# Side-chain substitutions at a nanobody interface

The target was a bacterial hemimethylated DNA-binding domain-containing protein.

Target sequence: MSGSIGSSNGQSRDGSGAEARALFSPGQLIHHRLFDYRGVIVDVDATCQASEEWYERVARSRPPRDQPWYHVLVHGATHMTYVAQRNLEPDESGQPIAHPLLDHFFSVFREGRYETGDPVN

Starting nanobody, numbered sequentially along the chain: QVQLQESGGGLVQAGGSLRLSCAASGFDFSAHPTGWYRQAPGKEREFVAWIFSSGNTNYADSVKGRFTISRDNAKNTVYLQMNSLKPEDTAVYYCARIGDYASEPALYWGQGTQVTVSS

Folding the sequences together gives this model.
């Protein structure tokens, strides 16, 4: 059996699911290695979801498509980027993100990380 | 080049349901989060819901449990299923996409579709 093996069920608890290989998670602050900007992750894909045409035109560093890609709100800007895992590292500053859409995704900034809603309230 | 075309609005009684559609073109829909905003008369445009390429969703508190956002990548279409509608849901509903570049506004949106909920 080569390629995709479809023998697993919904009992995969070892972290080998679609996002198990992700180094970063929603709410985490990151820094872009190449373009030197900060941001906050709002979502992650297990693999690149962009078309080949987009990748050819936009992803100039040719990062792997078969590893996680992240949607990032860019600090000090109004836009969002779509970024391969290889191009990201943890943010060293721990400072909040300035973005006009931030409170559409998160409600709390605590200990250098953004959180969605109040789970106990 | 970016185009977002909303449809499906109308007049509906409180407690009713309505499904909005947004046809998207001019960008790589499958890789872009898309969402819905709304603007009631005399109010600022407010966030309603987002859906990401992963299928993950976010909702405004005022619509959680009543509205469901979904997408169909084959049709380049995002939907908003609105159930248990209330008069306070009356607004123009806009399909939205976040800008890709620092020089762009935060959001692009379409022409909007009117939803009116009568009591």
């Amino acid at each position: 059996m080569s390629g995709s093996i479809g023998s697993s069920n919904g009992q995969s608890r070892d972290g080998s699911g679609a996002e198990a290989r992700a180094l970063f998670s929603p709410g985490q602050l990151i820094h872009h290695r190449l373009f030197d900007y900060r941001g906050v992750i709002v979502d992650v894909d297990a693999t690149c979801q962009a078309s080949e045409e987009w990748y050819e035109r936009v992803a100039r560093s040719r990062p792997p498509r078969d590893q996680p890609w992240y949607h990032v709100l860019v600090h000090g800007a109004t836009h969002m980027t779509y970024v391969a895992q290889r191009n990201l590292e943890p943010d060293e500053s721990g400072q909040p993100i300035a973005h006009p859409l931030l409170d559409h995704f998160f409600s709390v900034f605590r200990e250098g990380r953004y959180e969605t809603g109040d789970p106990v309230n | 080049q970016v185009q977002l075309q909303e449809s499906g609005g109308g007049l509906v009684q409180a407690g009713g349901s309505l499904r909005l559609s947004c046809a998207a073109s001019g960008f790589d829909f499958s890789a872009h989060p898309t969402g819905w905003y709304r603007q009631a008369p005399g109010k600022e445009r407010e966030f309603v819901a987002w859906i990401f390429s992963s299928g993950n969703t976010n909702y405004a508190d005022s619509v959680k449990g009543r509205f469901t956002i979904s997408r169909d990548n084959a049709k380049n279409t995002v939907y908003l299923q609105m159930n248990s509608l209330k008069p306070e849901d009356t607004a123009v509903y806009y399909c939205a996409r976040i800008g890709d570049y620092a020089s762009e506004p935060a959001l692009y949106w379409g022409q909007g579709t009117q939803v009116t909920v009568s009591s």

All structures and binding effects described here were predicted by computation, not measured.

## Contacts of CDR2 and CDR3

The first step changed binder Ser54 to His and Ile98 to Val. Ser54, in CDR2, had hydrogen-bonded to target Asp43 and Asp45, while Ile98, in CDR3, lay against target His79, Met80, Leu101 and Phe105. The predicted effect was a large impairment relative to the starting design, which remained the baseline. No reliable binding pose emerged, and the two effects could not be separated.

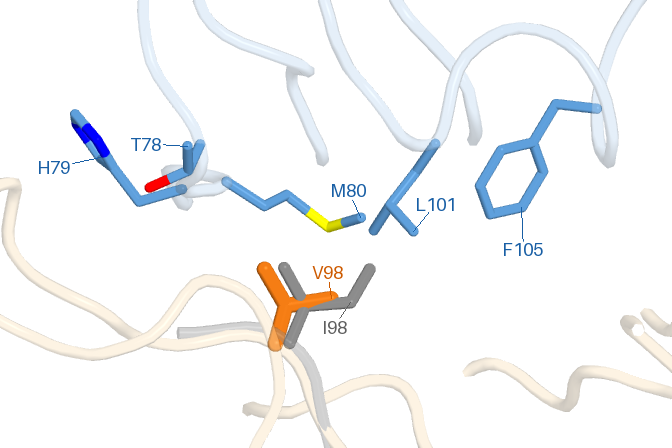
Binder Ile98 to Val, with the old side chain in gray, the new in orange, and target His79, Met80, Leu101 and Phe105 in blue. These views use one predicted model apiece and draw its polar contacts as dashes; the text follows the consensus of the predictions, so the two can differ.

Binder Phe52 to Gln was next paired with Asp100 to Ser. The CDR2 phenylalanine had rested on target Val42, Asp43, His71 and Phe105, whereas the CDR3 aspartate only grazed His79 and Met80. The computed comparison strongly favored the baseline. The variant could not be placed with confidence, perhaps because it lacked the aromatic packing, although neither substitution was tested alone.

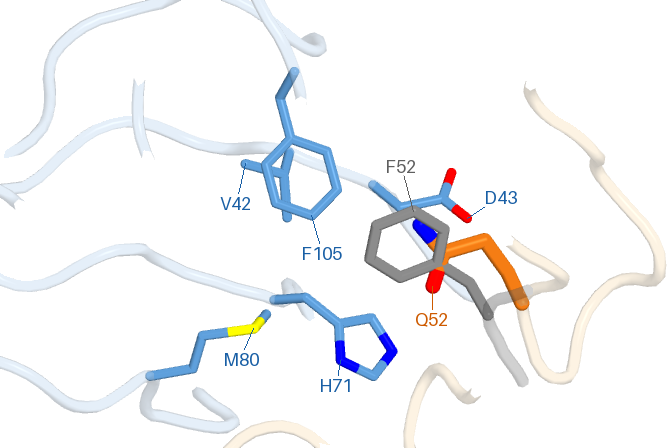
Binder Phe52 to Gln beside target Val42, Asp43, His71 and Phe105.

Binder Asn58 to Arg altered a CDR2 residue that had only brushed target His104 and Phe105. With it, the binder was predicted to bind far less tightly. No dependable complex was obtained, and losing such marginal contacts did not explain the result.

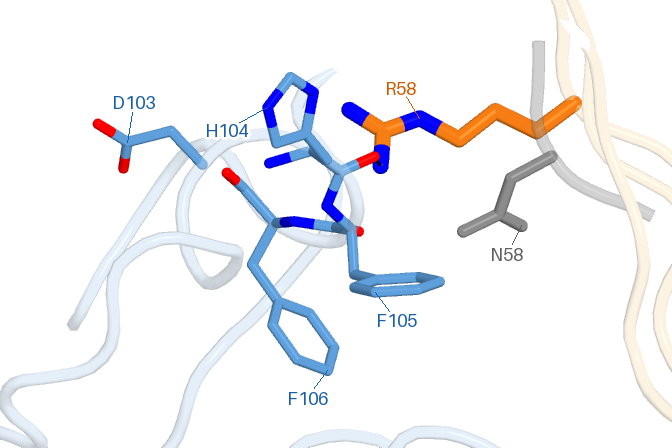
Binder Asn58 to Arg near target His104 and Phe105.

Binder Ser54 to His was then made alone, removing the hydroxyl that bonded to target Asp43. It produced much looser predicted binding than the baseline. The pose was unresolved, but a small hydrogen-bond donor probably fitted beside the aspartates better than a ring. This substitution was sufficient to account for the first step, leaving the effect of Val98 unknown.

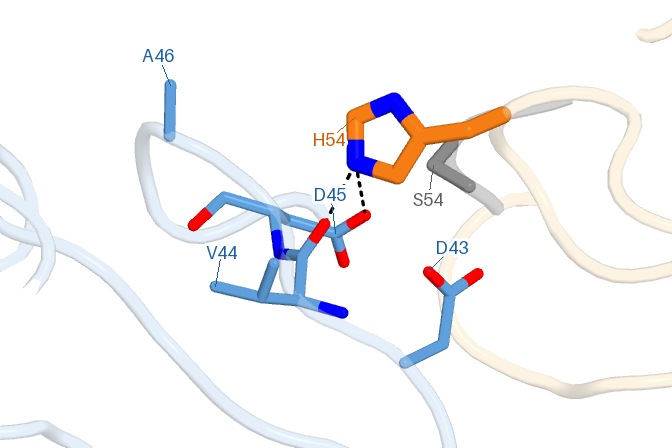
Binder Ser54 to His beside target Asp43 and Asp45.

Binder Phe52 to Tyr added a hydroxyl to the ring lying on target Val42 and Phe105, and Glu104 to Arg reversed the charge of a CDR3 residue whose backbone bonded to target Thr78. A severe impairment was predicted. With no trustworthy pose, crowding by the hydroxyl could not be distinguished from an effect of charge.

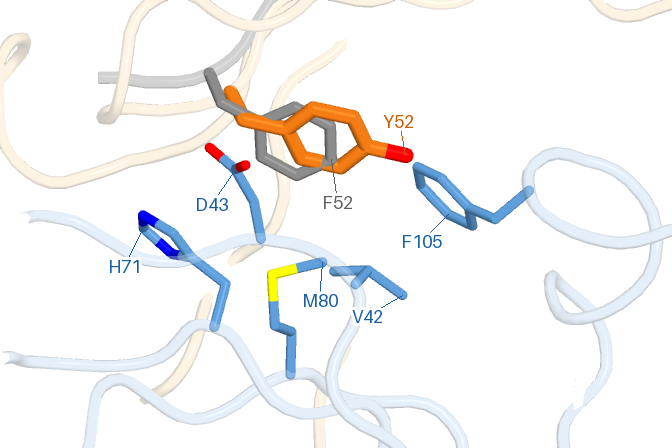
Binder Phe52 to Tyr, overlaid on the baseline pose, near target Val42, His71 and Phe105.

## CDR3 and the surface around target Leu101

The next step combined binder Ser54 to Tyr, at the contact with target Asp43 and Asp45, with Ala106 to Val, where CDR3 touched target Thr78 and Leu101. The predicted advantage lay with the baseline by a wide margin. No convincing pose was found; like histidine, tyrosine may have been too bulky at position 54, though valine could also have contributed.

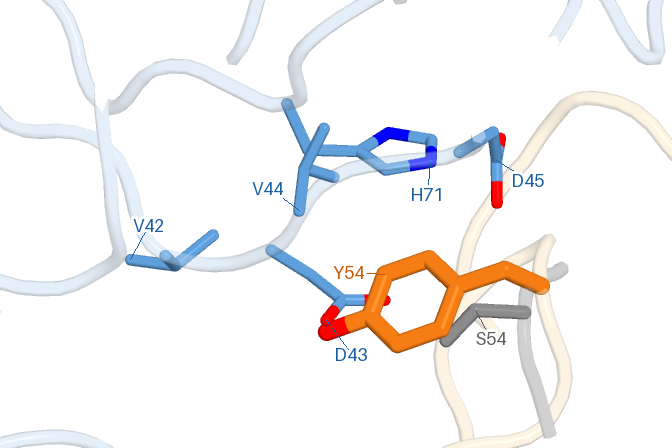
Binder Ser54 to Tyr, overlaid on the baseline pose, beside target Asp43 and Asp45.

Binder Ala106 to Gln replaced the methyl group facing target Thr78 and Leu101 with a longer, polar side chain. In the model, the binder appeared to hold the target much less tightly. Its placement was uncertain, but an amide was plausibly a poor partner for this largely nonpolar patch.

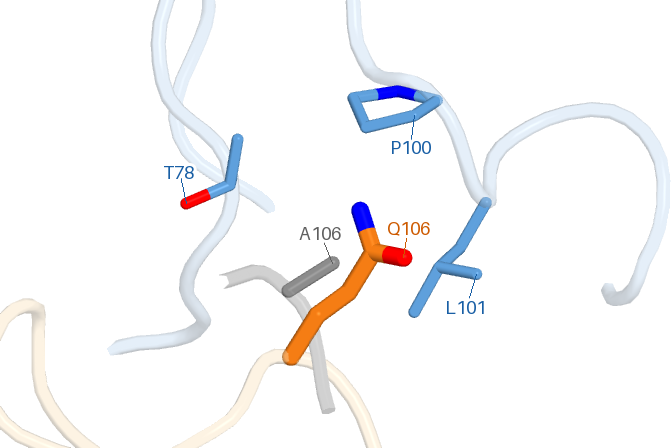
Binder Ala106 to Gln near target Thr78, Pro100 and Leu101.

Binder Asp28 to Thr was tried with Ile98 to Leu. Asp28, in CDR1, had touched target Ala50 and Trp54 and hydrogen-bonded to both the backbone and side chain of Ser51; Ile98 sat against target Met80, Leu101 and their neighbors. The pair gave far looser computed binding. No settled pose showed whether lost hydrogen bonds or altered packing mattered more.

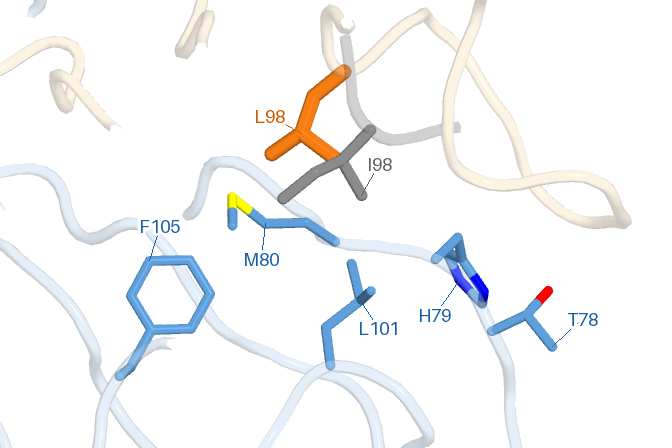
Binder Ile98 to Leu, overlaid on the baseline pose, among target Met80, Leu101 and Phe105.

Binder Ala106 to Val was then isolated at its contact with target Thr78 and Leu101. The prediction was a large impairment, so the starting design was still the baseline. New contacts could not be assigned. Since valine is nonpolar, its branching close to the backbone was a likelier cause than polarity.

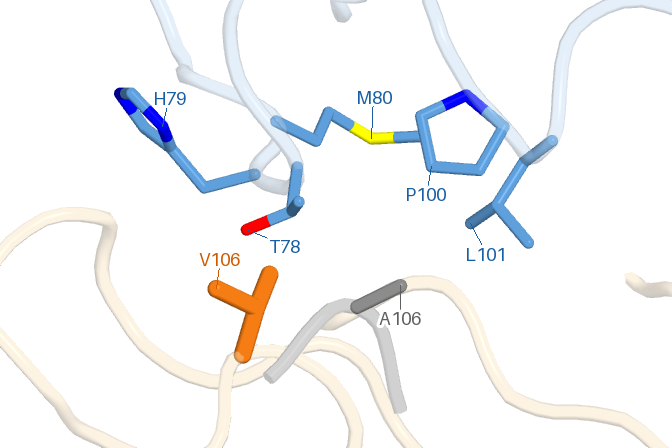
Binder Ala106 to Val, overlaid on the baseline pose, near target Thr78, Pro100 and Leu101.

Binder Ala102 to Pro and Ala106 to Leu followed, both in CDR3. The backbone of Ala102 had bonded to target His79, and Ala106 had touched Thr78 and Leu101. The computed advantage went strongly to the variant, which became the baseline. Pro102 now rested against His79 in place of the hydrogen bond, and Leu106 reached target Pro100 while keeping both earlier contacts. The bond from binder Glu104 to target Thr78 was lost. Leucine, branching farther out than valine, may have filled the patch without crowding it, and proline may have stiffened the loop, but neither could be credited alone.

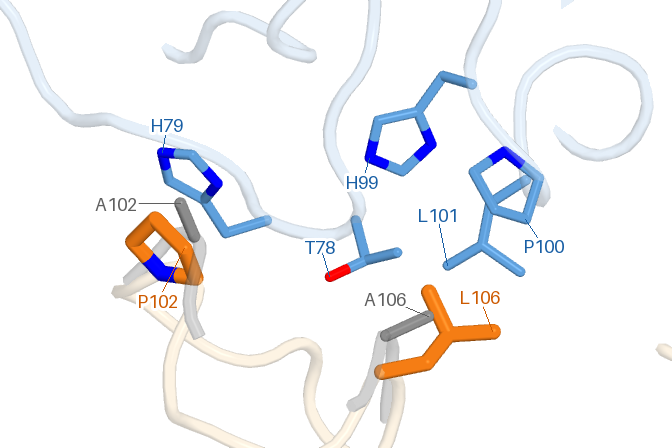
Binder Ala102 to Pro and Ala106 to Leu with target Thr78, His79, Pro100 and Leu101.

## CDR1 and the adjacent CDR2 contacts

On this baseline, binder Asp28 to Thr alone removed the carboxylate bonded to target Ser51. The binder was predicted to bind far less tightly. No reliable pose remained, probably because the short, neutral threonine could not accept both hydrogen bonds.

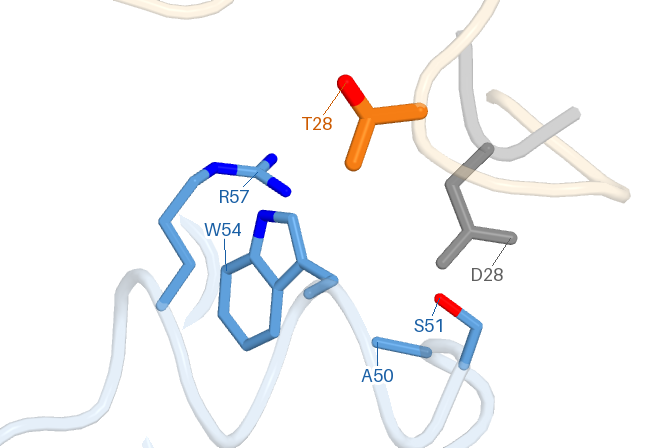
Binder Asp28 to Thr, overlaid on the baseline pose, beside target Ala50, Ser51 and Trp54.

Binder Phe52 to Trp was combined with Ser53 to Ala. Phe52 had covered target Val42, Asp43 and Phe105, while Ser53 bonded to Asp45 and His71 and touched Gln49. Together they produced much looser modelled binding. The complex was poorly defined, and either the larger ring or the missing hydroxyl could have been responsible.

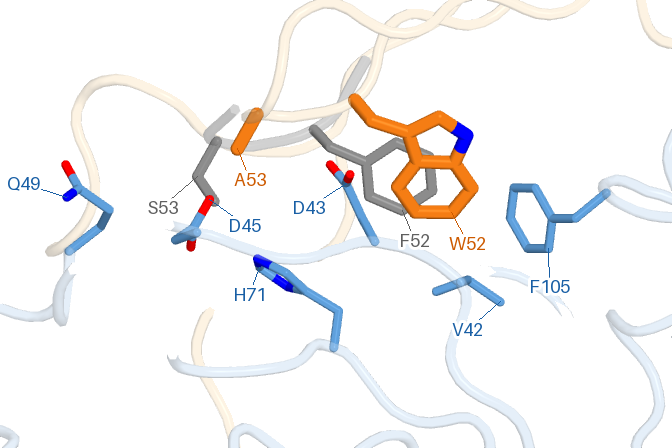
Binder Phe52 to Trp and Ser53 to Ala near target Val42, Asp45, His71 and Phe105.

Binder Thr34 to Met changed a CDR1 residue with no persistent target contact. An improvement was predicted, and the substitution was carried forward. Met34 made no lasting contact either, so the interface did not explain the gain. This position usually faces the nanobody core, where methionine may have supported the loop better.

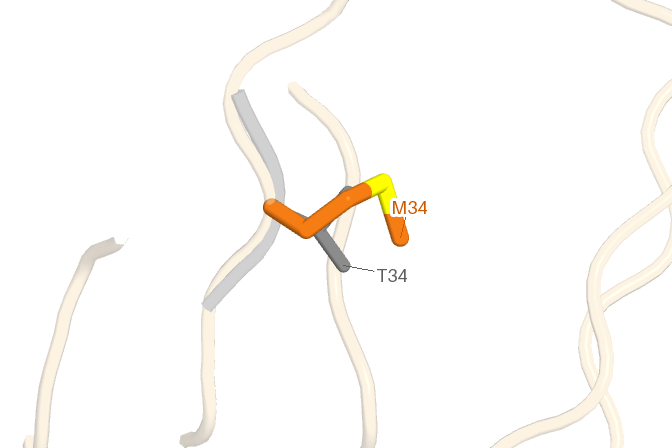
Binder Thr34 to Met, with no target residue near enough to be drawn.

## The CDR2 strand and the central hydrophobic contacts

Binder Asn58 to Arg returned, now with Tyr59 to Gly. Asn58 had only skimmed target His104, Phe105 and Thr116, and Tyr59 had no stable contact. The predicted advantage went to the variant, which became the baseline. Arg58 hydrogen-bonded to the backbones of target Val42 and Phe105 and lay along Phe105, Thr116 and Gly117. Gly59 formed a backbone-to-backbone bond with target Asp118, and binder Thr57 gained bonds to the backbones of target Val120 and Asn121. Removing the tyrosine ring may have let the target's C-terminal tail settle along CDR2. Because arginine alone had been strongly disfavored in the starting design, any benefit from it apparently depended on Gly59 or the substitutions already retained.

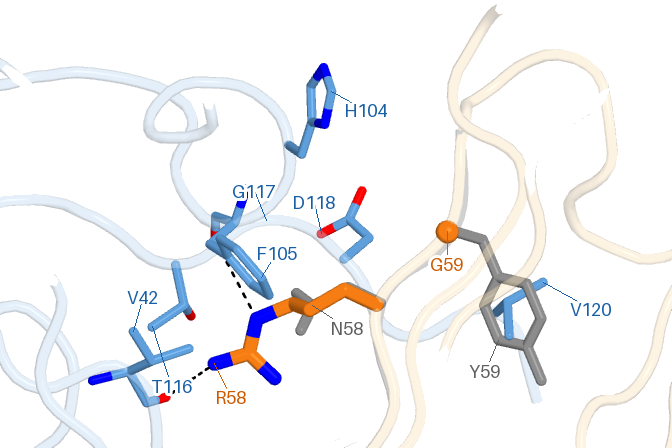
Binder Asn58 to Arg and Tyr59 to Gly with target Val42, Phe105, Thr116, Asp118 and Val120.

Binder Gly59 to Tyr restored the ring at the contact with target Asp118, accompanied by Ile98 to Leu against target Met80 and Leu101. The binder appeared, in the model, to bind less tightly, and the baseline was kept. Leu98 preserved both contacts, but Tyr59 lost the Asp118 bond, and binder Thr57 released target Val120 and Asn121. This suggested that glycine accommodated the tail, although a cost from leucine was not excluded.

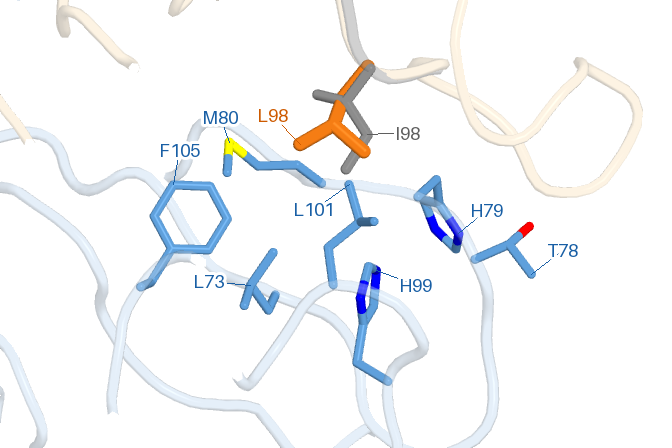
Binder Ile98 to Leu among target Met80, Leu101 and Phe105.

Binder Phe52 to Arg and Ser54 to Leu replaced the ring on target Val42 and Phe105 and the hydroxyl bonded to Asp43. The computed result was a large impairment. No credible pose emerged; a charge on the nonpolar patch and a bulky hydrocarbon beside the aspartates were both plausible mismatches.

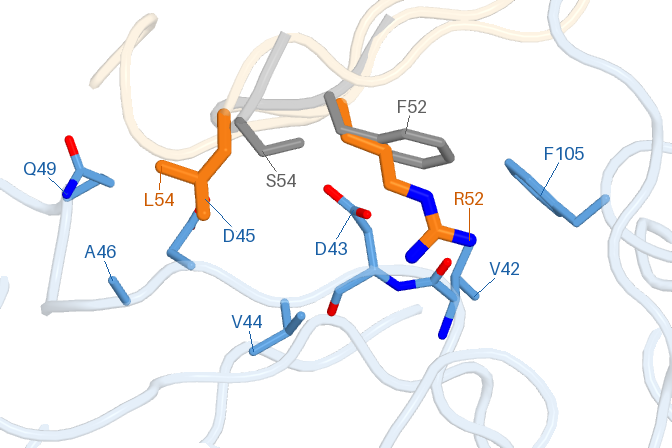
Binder Phe52 to Arg and Ser54 to Leu, overlaid on the baseline pose, near target Val42, Asp43, Asp45 and Phe105.

Binder Phe52 to Asn removed the same ring, while Leu106 to Met altered the contact with target Thr78, Pro100 and Leu101. The prediction heavily favored the baseline. The variant's contacts were undetermined. Lost aromatic packing would fit the other results at position 52, but methionine's share was unknown.

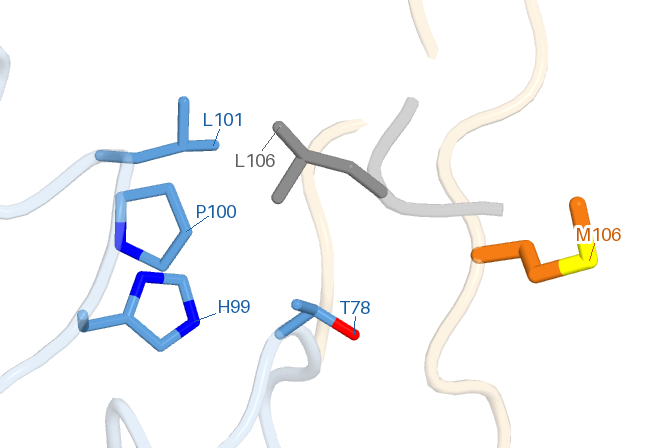
Binder Leu106 to Met, overlaid on the baseline pose, beside target Thr78, Pro100 and Leu101.

## The interface as a whole

The highest-ranked design carried Thr34 to Met, Asn58 to Arg, Tyr59 to Gly, Ala102 to Pro and Ala106 to Leu. Its interface was confidently modelled, and its predicted binding was far better than that of the starting design.

Final sequence: QVQLQESGGGLVQAGGSLRLSCAASGFDFSAHPMGWYRQAPGKEREFVAWIFSSGNTRGADSVKGRFTISRDNAKNTVYLQMNSLKPEDTAVYYCARIGDYPSEPLLYWGQGTQVTVSS

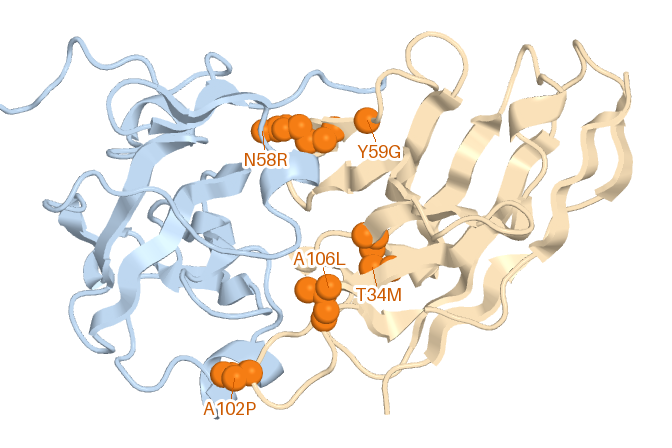
The final complex, with the target in pale blue, the binder in pale orange and side chains differing from the start as orange spheres.

The predictions favored a hydrophobic center, with binder Phe52 on target Val42 and Phe105, Ile98 on Met80 and Leu101, and Leu106 on Pro100 and Leu101, accompanied by Pro102 against His79. Around it, they favored short polar side chains: binder Asp28 for target Ser51, and Ser53 and Ser54 for the region of Asp43 and Asp45. Binder Arg58 with Gly59 extended the modelled interface to the target's tail, and Met34 helped without steady contact.

The predictions disfavored threonine at binder position 28, bulky residues at 54, and valine or glutamine at 106. Every variant lacking Phe52 also ranked far lower, which argued for keeping that ring, although each carried a second substitution.